# Tuning a helical minibinder against a DUF2384 protein

The starting design is a 72-residue minibinder that lays its second helix across the strands and adjoining loops of its target, a DUF2384 domain-containing protein from Desulfovibrionales. All structures and binding changes here are computed by a prediction model, not measured.

Target: MENVTAELEAFVSGWDSCDAKAAFLLFRQTLETVNGVNLDFKARPGITYSLRGAHPAQQGRDLFALIDVIDDDPEQRWLSVCFYDDLVSDEQELGDWVPGGLMGEDARCFNVDEADEELVAYVVERIREAGAGAAK

Starting design: RSAREQFEEIFLEAAARLLPEYAWLAYKLYQSMLRPLDRNPGASPEGLAALVEKYRRLVAALDEETAEELRR

In silico complex, binder last:
């Protein structure tokens, strides 16, 4: 947790303000509200920056939510927020299925690249939903 | 073959050999390549080749991470 926070702060401090950054910070804040959550952060500059939320109650899974910052163009970063398909209900069908799945299991990702308050709020609720499911 | 077809071919071949977590990153990077392609449908052959080469380099980095993990 402490090292994850320092690495996260270093990444955030080097990222200029934009809609994608604001969404990322809100999704991070939402992850932090999940009781018992463990955070893991992996930096791959020029490729992705990955923030994972996991819960100790999970068995056979290393995460319940994956927030990827896609960094192949640092001037046009976008977010892919992913969940195992059985942890979230995507009633509005805003997410996409991931070919090959996440760790071989069915998964769903939500793409966020602009200010869209409805989409961002929808994804926040999916993070909360996934965290609650992971804790069971 | 079009650039879109080349991106798809590179992705599908990579997905057959990458560990699952890297295969899924290759998919997201593939989605990211479609944005400049859609903006410049009349791009020169050199510009299209540069985008394809960019994606090949990104996939190669994931191949190296997969190889590193398998060595452990």
């Amino acid at each position: 947790m402490e090292n994850v926070t320092a690495e996260l702060e270093a990444f955030v401090s080097g990222w200029d303000s934009c809609d994608a950054k604001a969404a990322f910070l809100l999704f991070r804040q939402t992850l932090e509200t999940v009781n018992g959550v463990n955070l893991d952060f992996k930096a791959r500059p020029g490729i992705t920056y990955s923030l994972r939320g996991a819960h100790p109650a999970q068995q056979g899974r290393d995460l319940f939510a994956l927030i990827d910052v896609i960094d192949d163009d640092p001037e046009q970063r976008w977010l892919s927020v992913c969940f195992y398909d059985d942890l979230v209900s995507d009633e509005q069908e805003l997410g996409d299925w991931v070919p090959g799945g996440l760790m071989g299991e069915d998964a769903r990702c939500f793409n966020v690249d602009e200010a869209d308050e409805e989409l961002v709020a929808y994804v926040v609720e999916r993070i909360r939903e996934a965290g609650a499911g992971a804790a069971k | 073959r079009s650039a879109r077809e080349q991106f798809e071919e590179i992705f599908l071949e990579a997905a057959a050999r990458l560990l699952p977590e890297y295969a899924w990153l290759a998919y997201k990077l593939y989605q990211s390549m479609l944005r400049p392609l859609d903006r410049n449908p009349g791009a020169s052959p050199e510009g299209l080749a540069a985008l394809v080469e960019k994606y090949r380099r990104l996939v190669a980095a994931l191949d190296e991470e997969t190889a590193e993990e398998l060595r452990r």

Along binder helix 2, Trp24 sits in a hydrophobic patch, Lys28 lies across the strands, and Ser32 hydrogen bonds to target Asp72 and Trp78. On either side, binder Glu21 and Arg35 form salt bridges with target Arg52 and Asp113, respectively. From helix 3, Lys54 pairs with target Asp72 and Glu65 with target Arg44. Each round makes its substitutions in the best design so far.

Round 1. What does Arg39His + Leu62Trp do to the starting design? Result: a large predicted loss. Beforehand, binder Arg39 hydrogen bonds to target Gln76, while Leu62 on helix 3 grazes target Ile47. The variant cannot be placed reliably on the target, so its contacts offer no explanation.

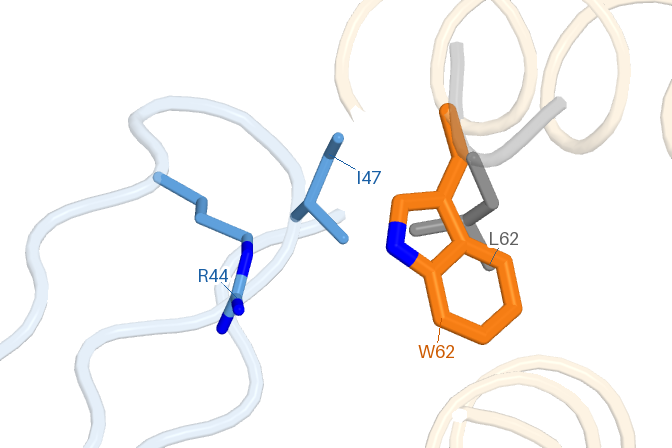
Leu62Trp beside target Arg44 and Ile47, with the old side chain in gray, the new one in orange and target residues in blue. The close-ups each come from a single predicted structure, whose polar contacts are dashed; a bond that most other predictions lack is treated as absent in the text.

Round 2. How does Leu29Phe + Met33Ser fare on helix 2? Result: predicted affinity falls. The original leucine rests against target Ile47 and the methionine against target Asp72. A bulkier ring and a shorter polar side chain may fit these spots less well, but the new pose is too uncertain to tell.

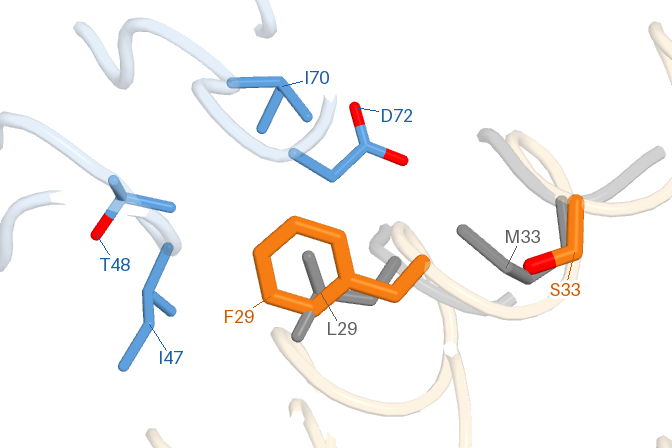
Leu29Phe + Met33Ser with target Ile47, Thr48, Ile70 and Asp72.

Round 3. What about Gln31Lys + Ser32Ala, on the same helix? Result: predicted binding is about the same, and the starting design stays. Binder position 31 trades packing against target Trp78 for a salt bridge with Asp96. Alanine still touches Trp78 but cannot make serine's hydrogen bonds. Elsewhere, binder Leu62 settles against target Ile47, and binder Lys28 loses its hydrogen bond to Ser80. These gains and losses may cancel.

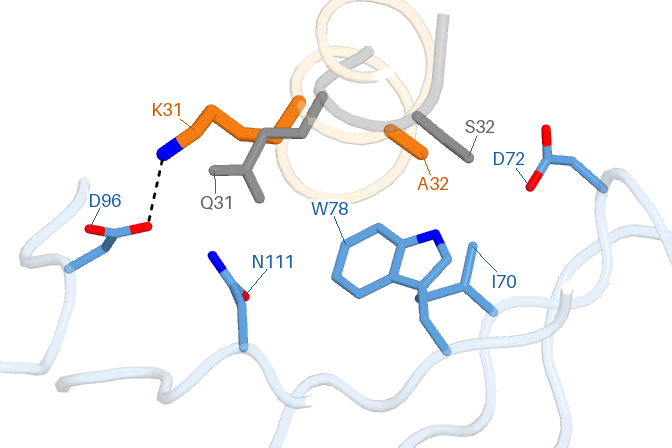
Gln31Lys + Ser32Ala near target Asp72, Trp78 and Asp96.

Round 4. What happens with Trp24Leu + Leu58Ile? Result: a large predicted gain, and both substitutions are carried forward. Binder Trp24 contacts target Leu66, Cys82, Val98, Leu102 and Cys109, whereas leucine keeps only Val98. On helix 3, Ile58 packs against target Ile47, which Leu58 only brushes. Binder Leu29 also gains target Ile70 and Asp72, although binder Lys54 loses its salt bridge. A smaller residue at 24 may let the helix seat better, or isoleucine's branching may suit Ile47, but their effects cannot be separated.

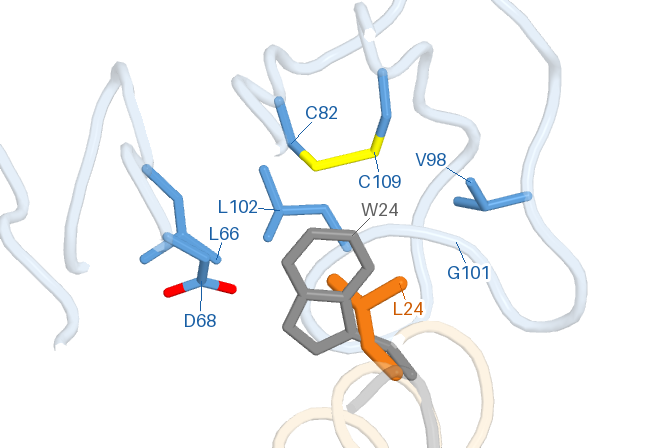
Trp24Leu among target Leu66, Cys82, Val98, Leu102 and Cys109.

Round 5. Where does Leu24Val + Lys28Arg take this design? Result: the modelled interaction gets much weaker. Valine meets target Gly101 and Leu102 in place of Val98. Binder Lys28 lies against target Ile70 and forms a salt bridge with Asp68; arginine gives up both, reaching Trp78, Asp96 and Asn111 instead. Keeping the positive charge may not be enough if it lands elsewhere, though valine could also be responsible.

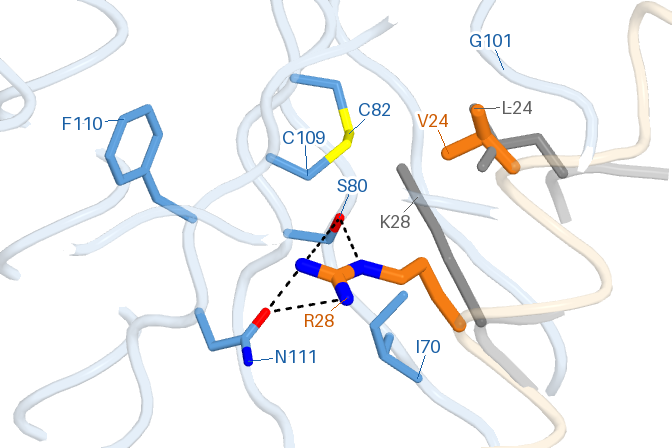
Leu24Val + Lys28Arg with target Ile70, Ser80, Gly101 and Asn111.

Round 6. What is the effect of Leu24Tyr + Leu25Glu? Result: predicted affinity falls sharply. Tyrosine leaves target Val98 for Leu66, Leu102 and Met103, and hydrogen bonds to Arg52. Glutamate replaces leucine's packing against target Arg44 and Thr48 with a salt bridge and a hydrogen bond. Meanwhile, binder Lys28 loses its hydrogen bond to Ser80, and binder Leu29 loses Ile70. The new polar contacts may not repay the cost of shedding water and disturbing their neighbours.

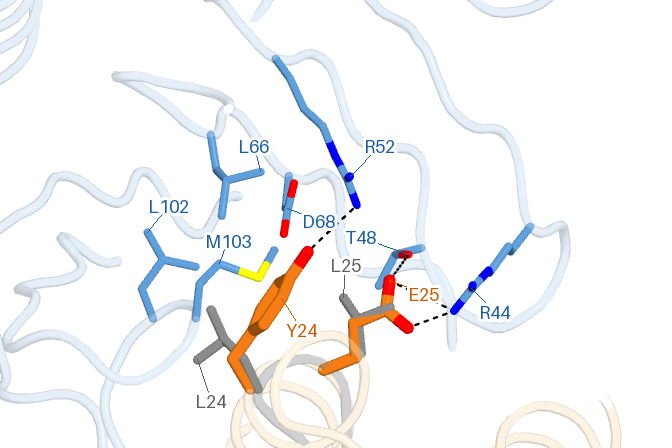
Leu24Tyr + Leu25Glu near target Arg44, Thr48, Arg52, Leu66 and Met103.

Round 7. Does Leu29Val + Lys54Met change the picture? Result: predicted affinity holds roughly level, and the pair is not kept. Leucine packs against target Ile47, Ile70 and Asp72, which the shorter valine only skims. On helix 3, methionine gives up lysine's hydrogen bond to the Asp72 backbone. These contacts appear dispensable in this combination.

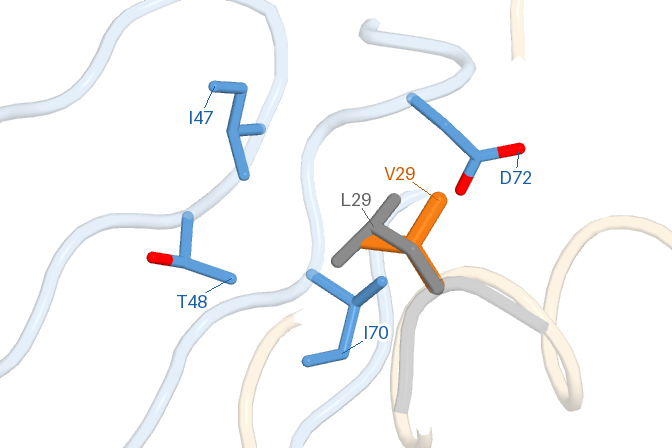
Leu29Val beside target Ile47, Thr48, Ile70 and Asp72.

Round 8. How does the design respond to Phe11Ile + Tyr22Ile? Result: it becomes a far poorer predicted binder. Phe11 on helix 1 only grazes target Pro99, as Tyr22 on helix 2 does Arg44, and neither isoleucine holds a lasting target contact. The interface contacts do not explain the loss. Perhaps one or both rings support the binder's own fold.

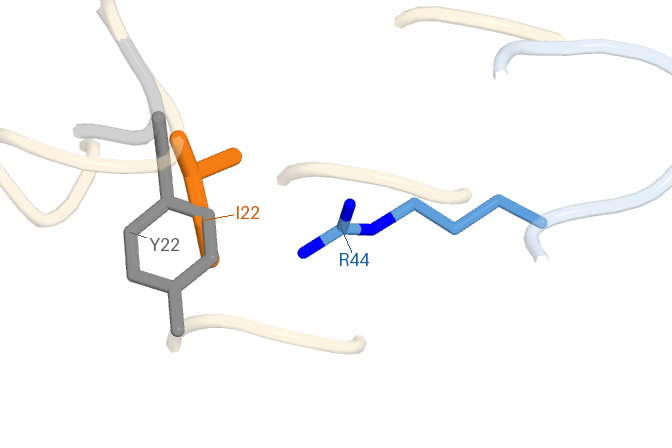
Tyr22Ile with target Arg44.

Round 9. What comes of Ile58Tyr + Glu65Gln on helix 3? Result: a large predicted loss. Tyrosine keeps target Ile47 and adds hydrogen bonds to the backbone of Gly46 and Asp72, while neutral glutamine loses the salt bridge with Arg44. Binder Leu24 also loses target Val98, and binder Leu29 loses Ile70 and Asp72. The large ring may shift helix 2, the missing charge may matter, or both.

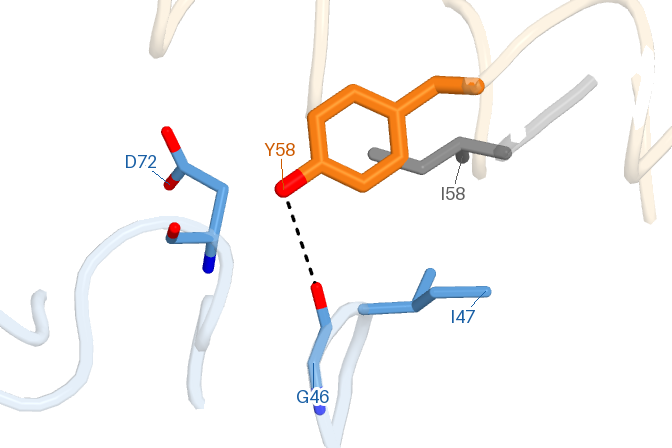
Ile58Tyr next to target Gly46, Ile47 and Asp72.

Round 10. And Lys28Glu + Lys54Arg? Result: the modelled interaction gets weaker. Glutamate keeps lysine's packing and its hydrogen bond to target Ser80, but replaces the salt bridge to Asp68 with a close approach of like charges. Binder Arg54 retains the hydrogen bond to the target Asp72 backbone and adds packing there. Repulsion at position 28 is the likelier cause, though binder Leu24 also slips off Val98.

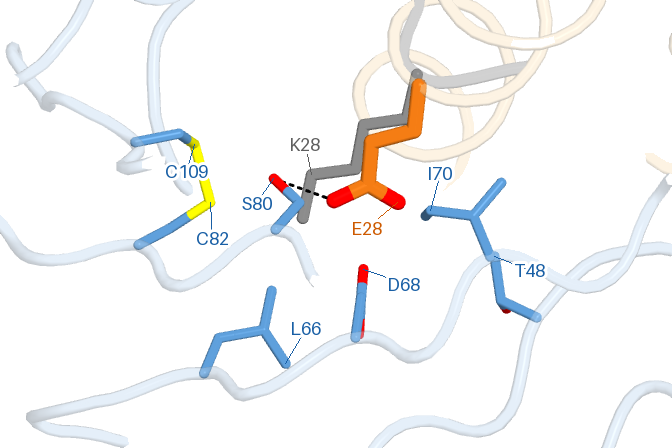
Lys28Glu among target Asp68, Ile70 and Ser80.

Round 11. What does Ser32Arg + Glu65Trp bring? Result: predicted affinity falls. Arginine exchanges serine's hydrogen bonds to target Asp72 and Trp78 for a salt bridge with Asp72 and wider packing. Tryptophan lies against target Arg44 and Ile47 but cannot replace glutamate's charge pairing. Binder Pro20 and Leu29 lose target Met103 and Ile47, respectively, suggesting that the added bulk unsettles the fit.

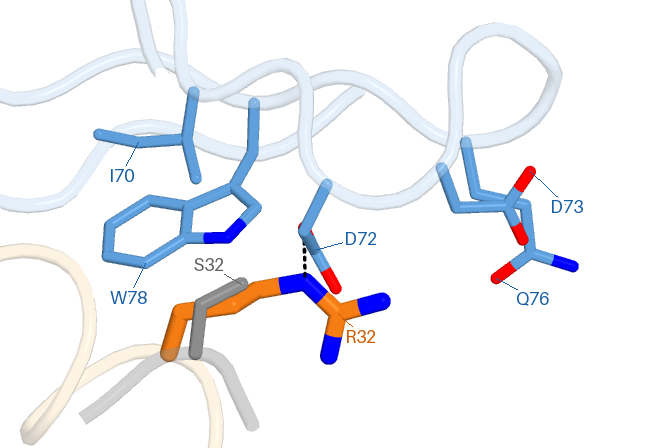
Ser32Arg near target Ile70, Asp72 and Trp78.

Round 12. How does Leu24Tyr + Ser32Leu compare with the best design so far? Result: it is a much poorer predicted binder. Tyrosine contacts target Leu66 in place of Val98. Binder Leu32 packs against target Ile70 and Trp78 but lacks serine's hydrogen-bonding hydroxyl. Binder Lys28 and Leu29 also lose packing against Asp68 and Ile47, respectively, so larger side chains may again be displacing the helix.

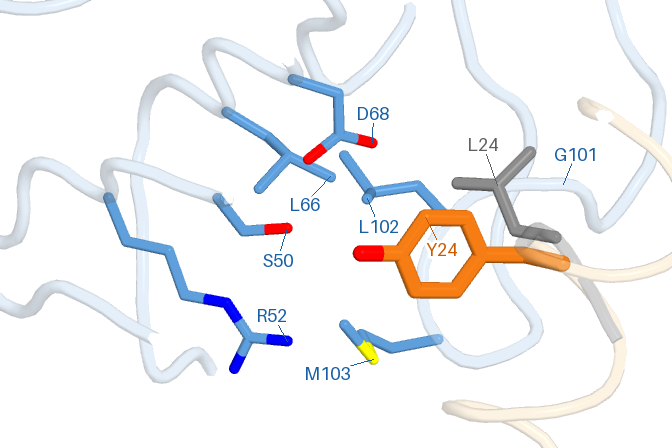
Leu24Tyr with target Arg52, Leu66, Leu102 and Met103.

Round 13. What follows from Pro36Thr + Arg39Glu, late in helix 2? Result: predicted affinity rises sharply, and both substitutions are carried forward. In the design going into this round, neither Pro36 nor Arg39 holds a steady target contact, and their replacements only brush target Asp72 and Gln76. Direct contacts therefore do not explain the gain. Replacing proline, which cannot donate a backbone hydrogen bond, may steady the helix, but the charge reversal could contribute too.

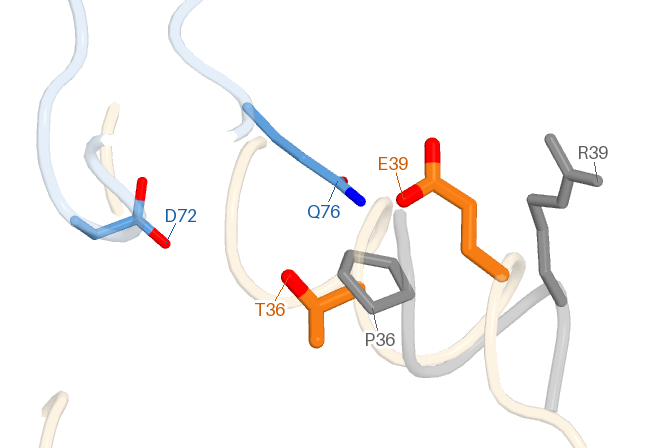
Pro36Thr + Arg39Glu near target Asp72 and Gln76, with the old binder laid onto the new pose.

Round 14. What happens when Glu21Gln + Leu25Val is added? Result: little changes in predicted binding, and the pair is set aside. Glutamine keeps glutamate's contact with target Met103 but loses the salt bridges to Arg44 and Arg52. Valine gives up leucine's close packing against target Arg44 and Thr48. Those interactions seem to matter less than their appearance suggests.

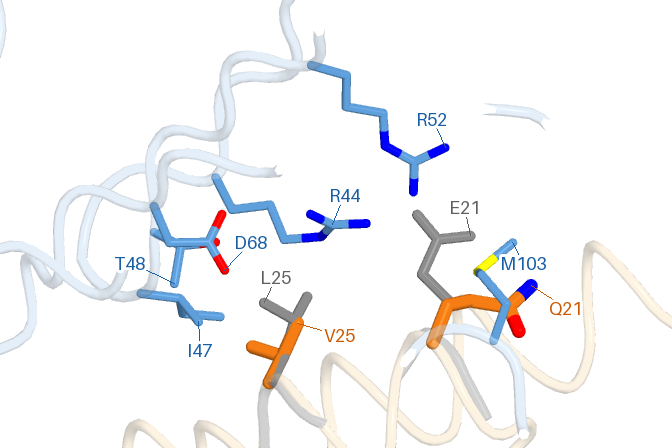
Glu21Gln + Leu25Val beside target Arg44, Thr48, Arg52 and Met103.

Round 15. What about Leu25Val + Lys28Glu? Result: a predicted loss. Valine again loosens the packing against target Arg44 and Thr48, while glutamate again puts a negative charge beside target Asp68. Binder Leu24 shifts from target Val98 and Leu102 to Leu66. Since Leu25Val is tolerated in round 14 and Lys28Glu also accompanies a loss in round 10, the charge reversal is the probable cause.

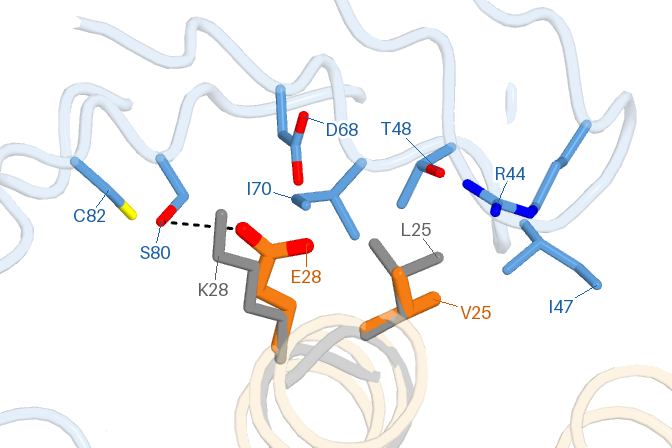
Leu25Val + Lys28Glu with target Arg44, Thr48, Asp68, Ile70 and Ser80.

Round 16. How does Ile10Val + Ala43Met fare? Result: the modelled interaction is essentially unchanged, and the pair is not adopted. Binder position 10 lies in helix 1 and position 43 in a loop. Neither makes a persistent target contact before or after, which fits the outcome.

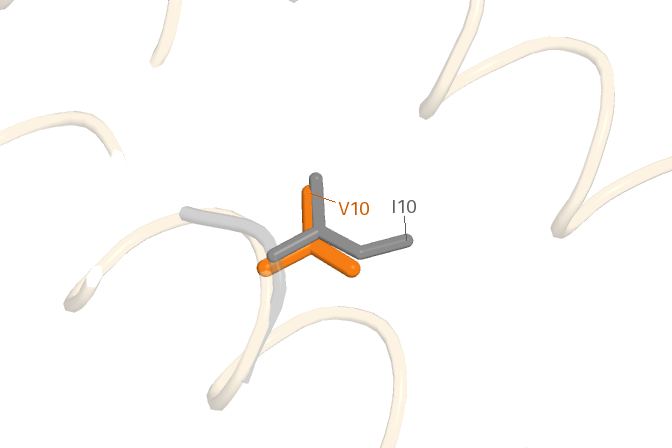
Ile10Val, with no target residue close enough to be drawn.

The best design overall comes from round 13 and carries Trp24Leu + Pro36Thr + Arg39Glu + Leu58Ile. It is a far better predicted binder than the start, with a confidently modelled interface.

Final design: RSAREQFEEIFLEAAARLLPEYALLAYKLYQSMLRTLDENPGASPEGLAALVEKYRRIVAALDEETAEELRR

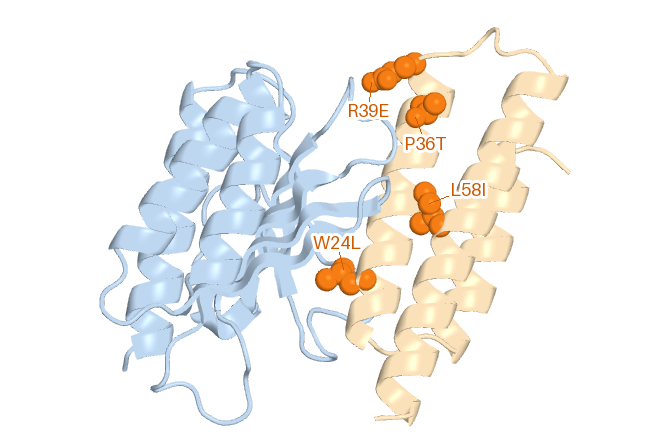
The whole final complex, with the target in pale blue, the binder in pale orange and side chains that differ from the start as orange spheres.

So what does this target want? Because the substitutions come in pairs, preferences at single positions are inferences. The predictions favor an interface carried by binder helix 2, with lysine at 28 to pair with target Asp68 and lie against Ile70 and Ser80. At binder position 24 they favor leucine against target Val98 and Leu102, over either an aromatic ring or the shorter valine. Position 32 suits a small residue beside target Asp72 and Trp78, with serine retained and alanine tolerated. Threonine at 36 and glutamate at 39 are favored together, despite making little contact.

On helix 3, the predictions favor isoleucine at 58 against target Ile47 and glutamate at 65 opposite target Arg44. The binder has some latitude elsewhere, accepting glutamine at 21, valine at 25 or 29, and methionine at 54. The changes to avoid, by these predictions, are acidic residues at 25 or 28, arginine at 28, bulky side chains at 32, large rings at 29, 58, 62 or 65, and the joint removal of the binder's Phe11 and Tyr22 rings.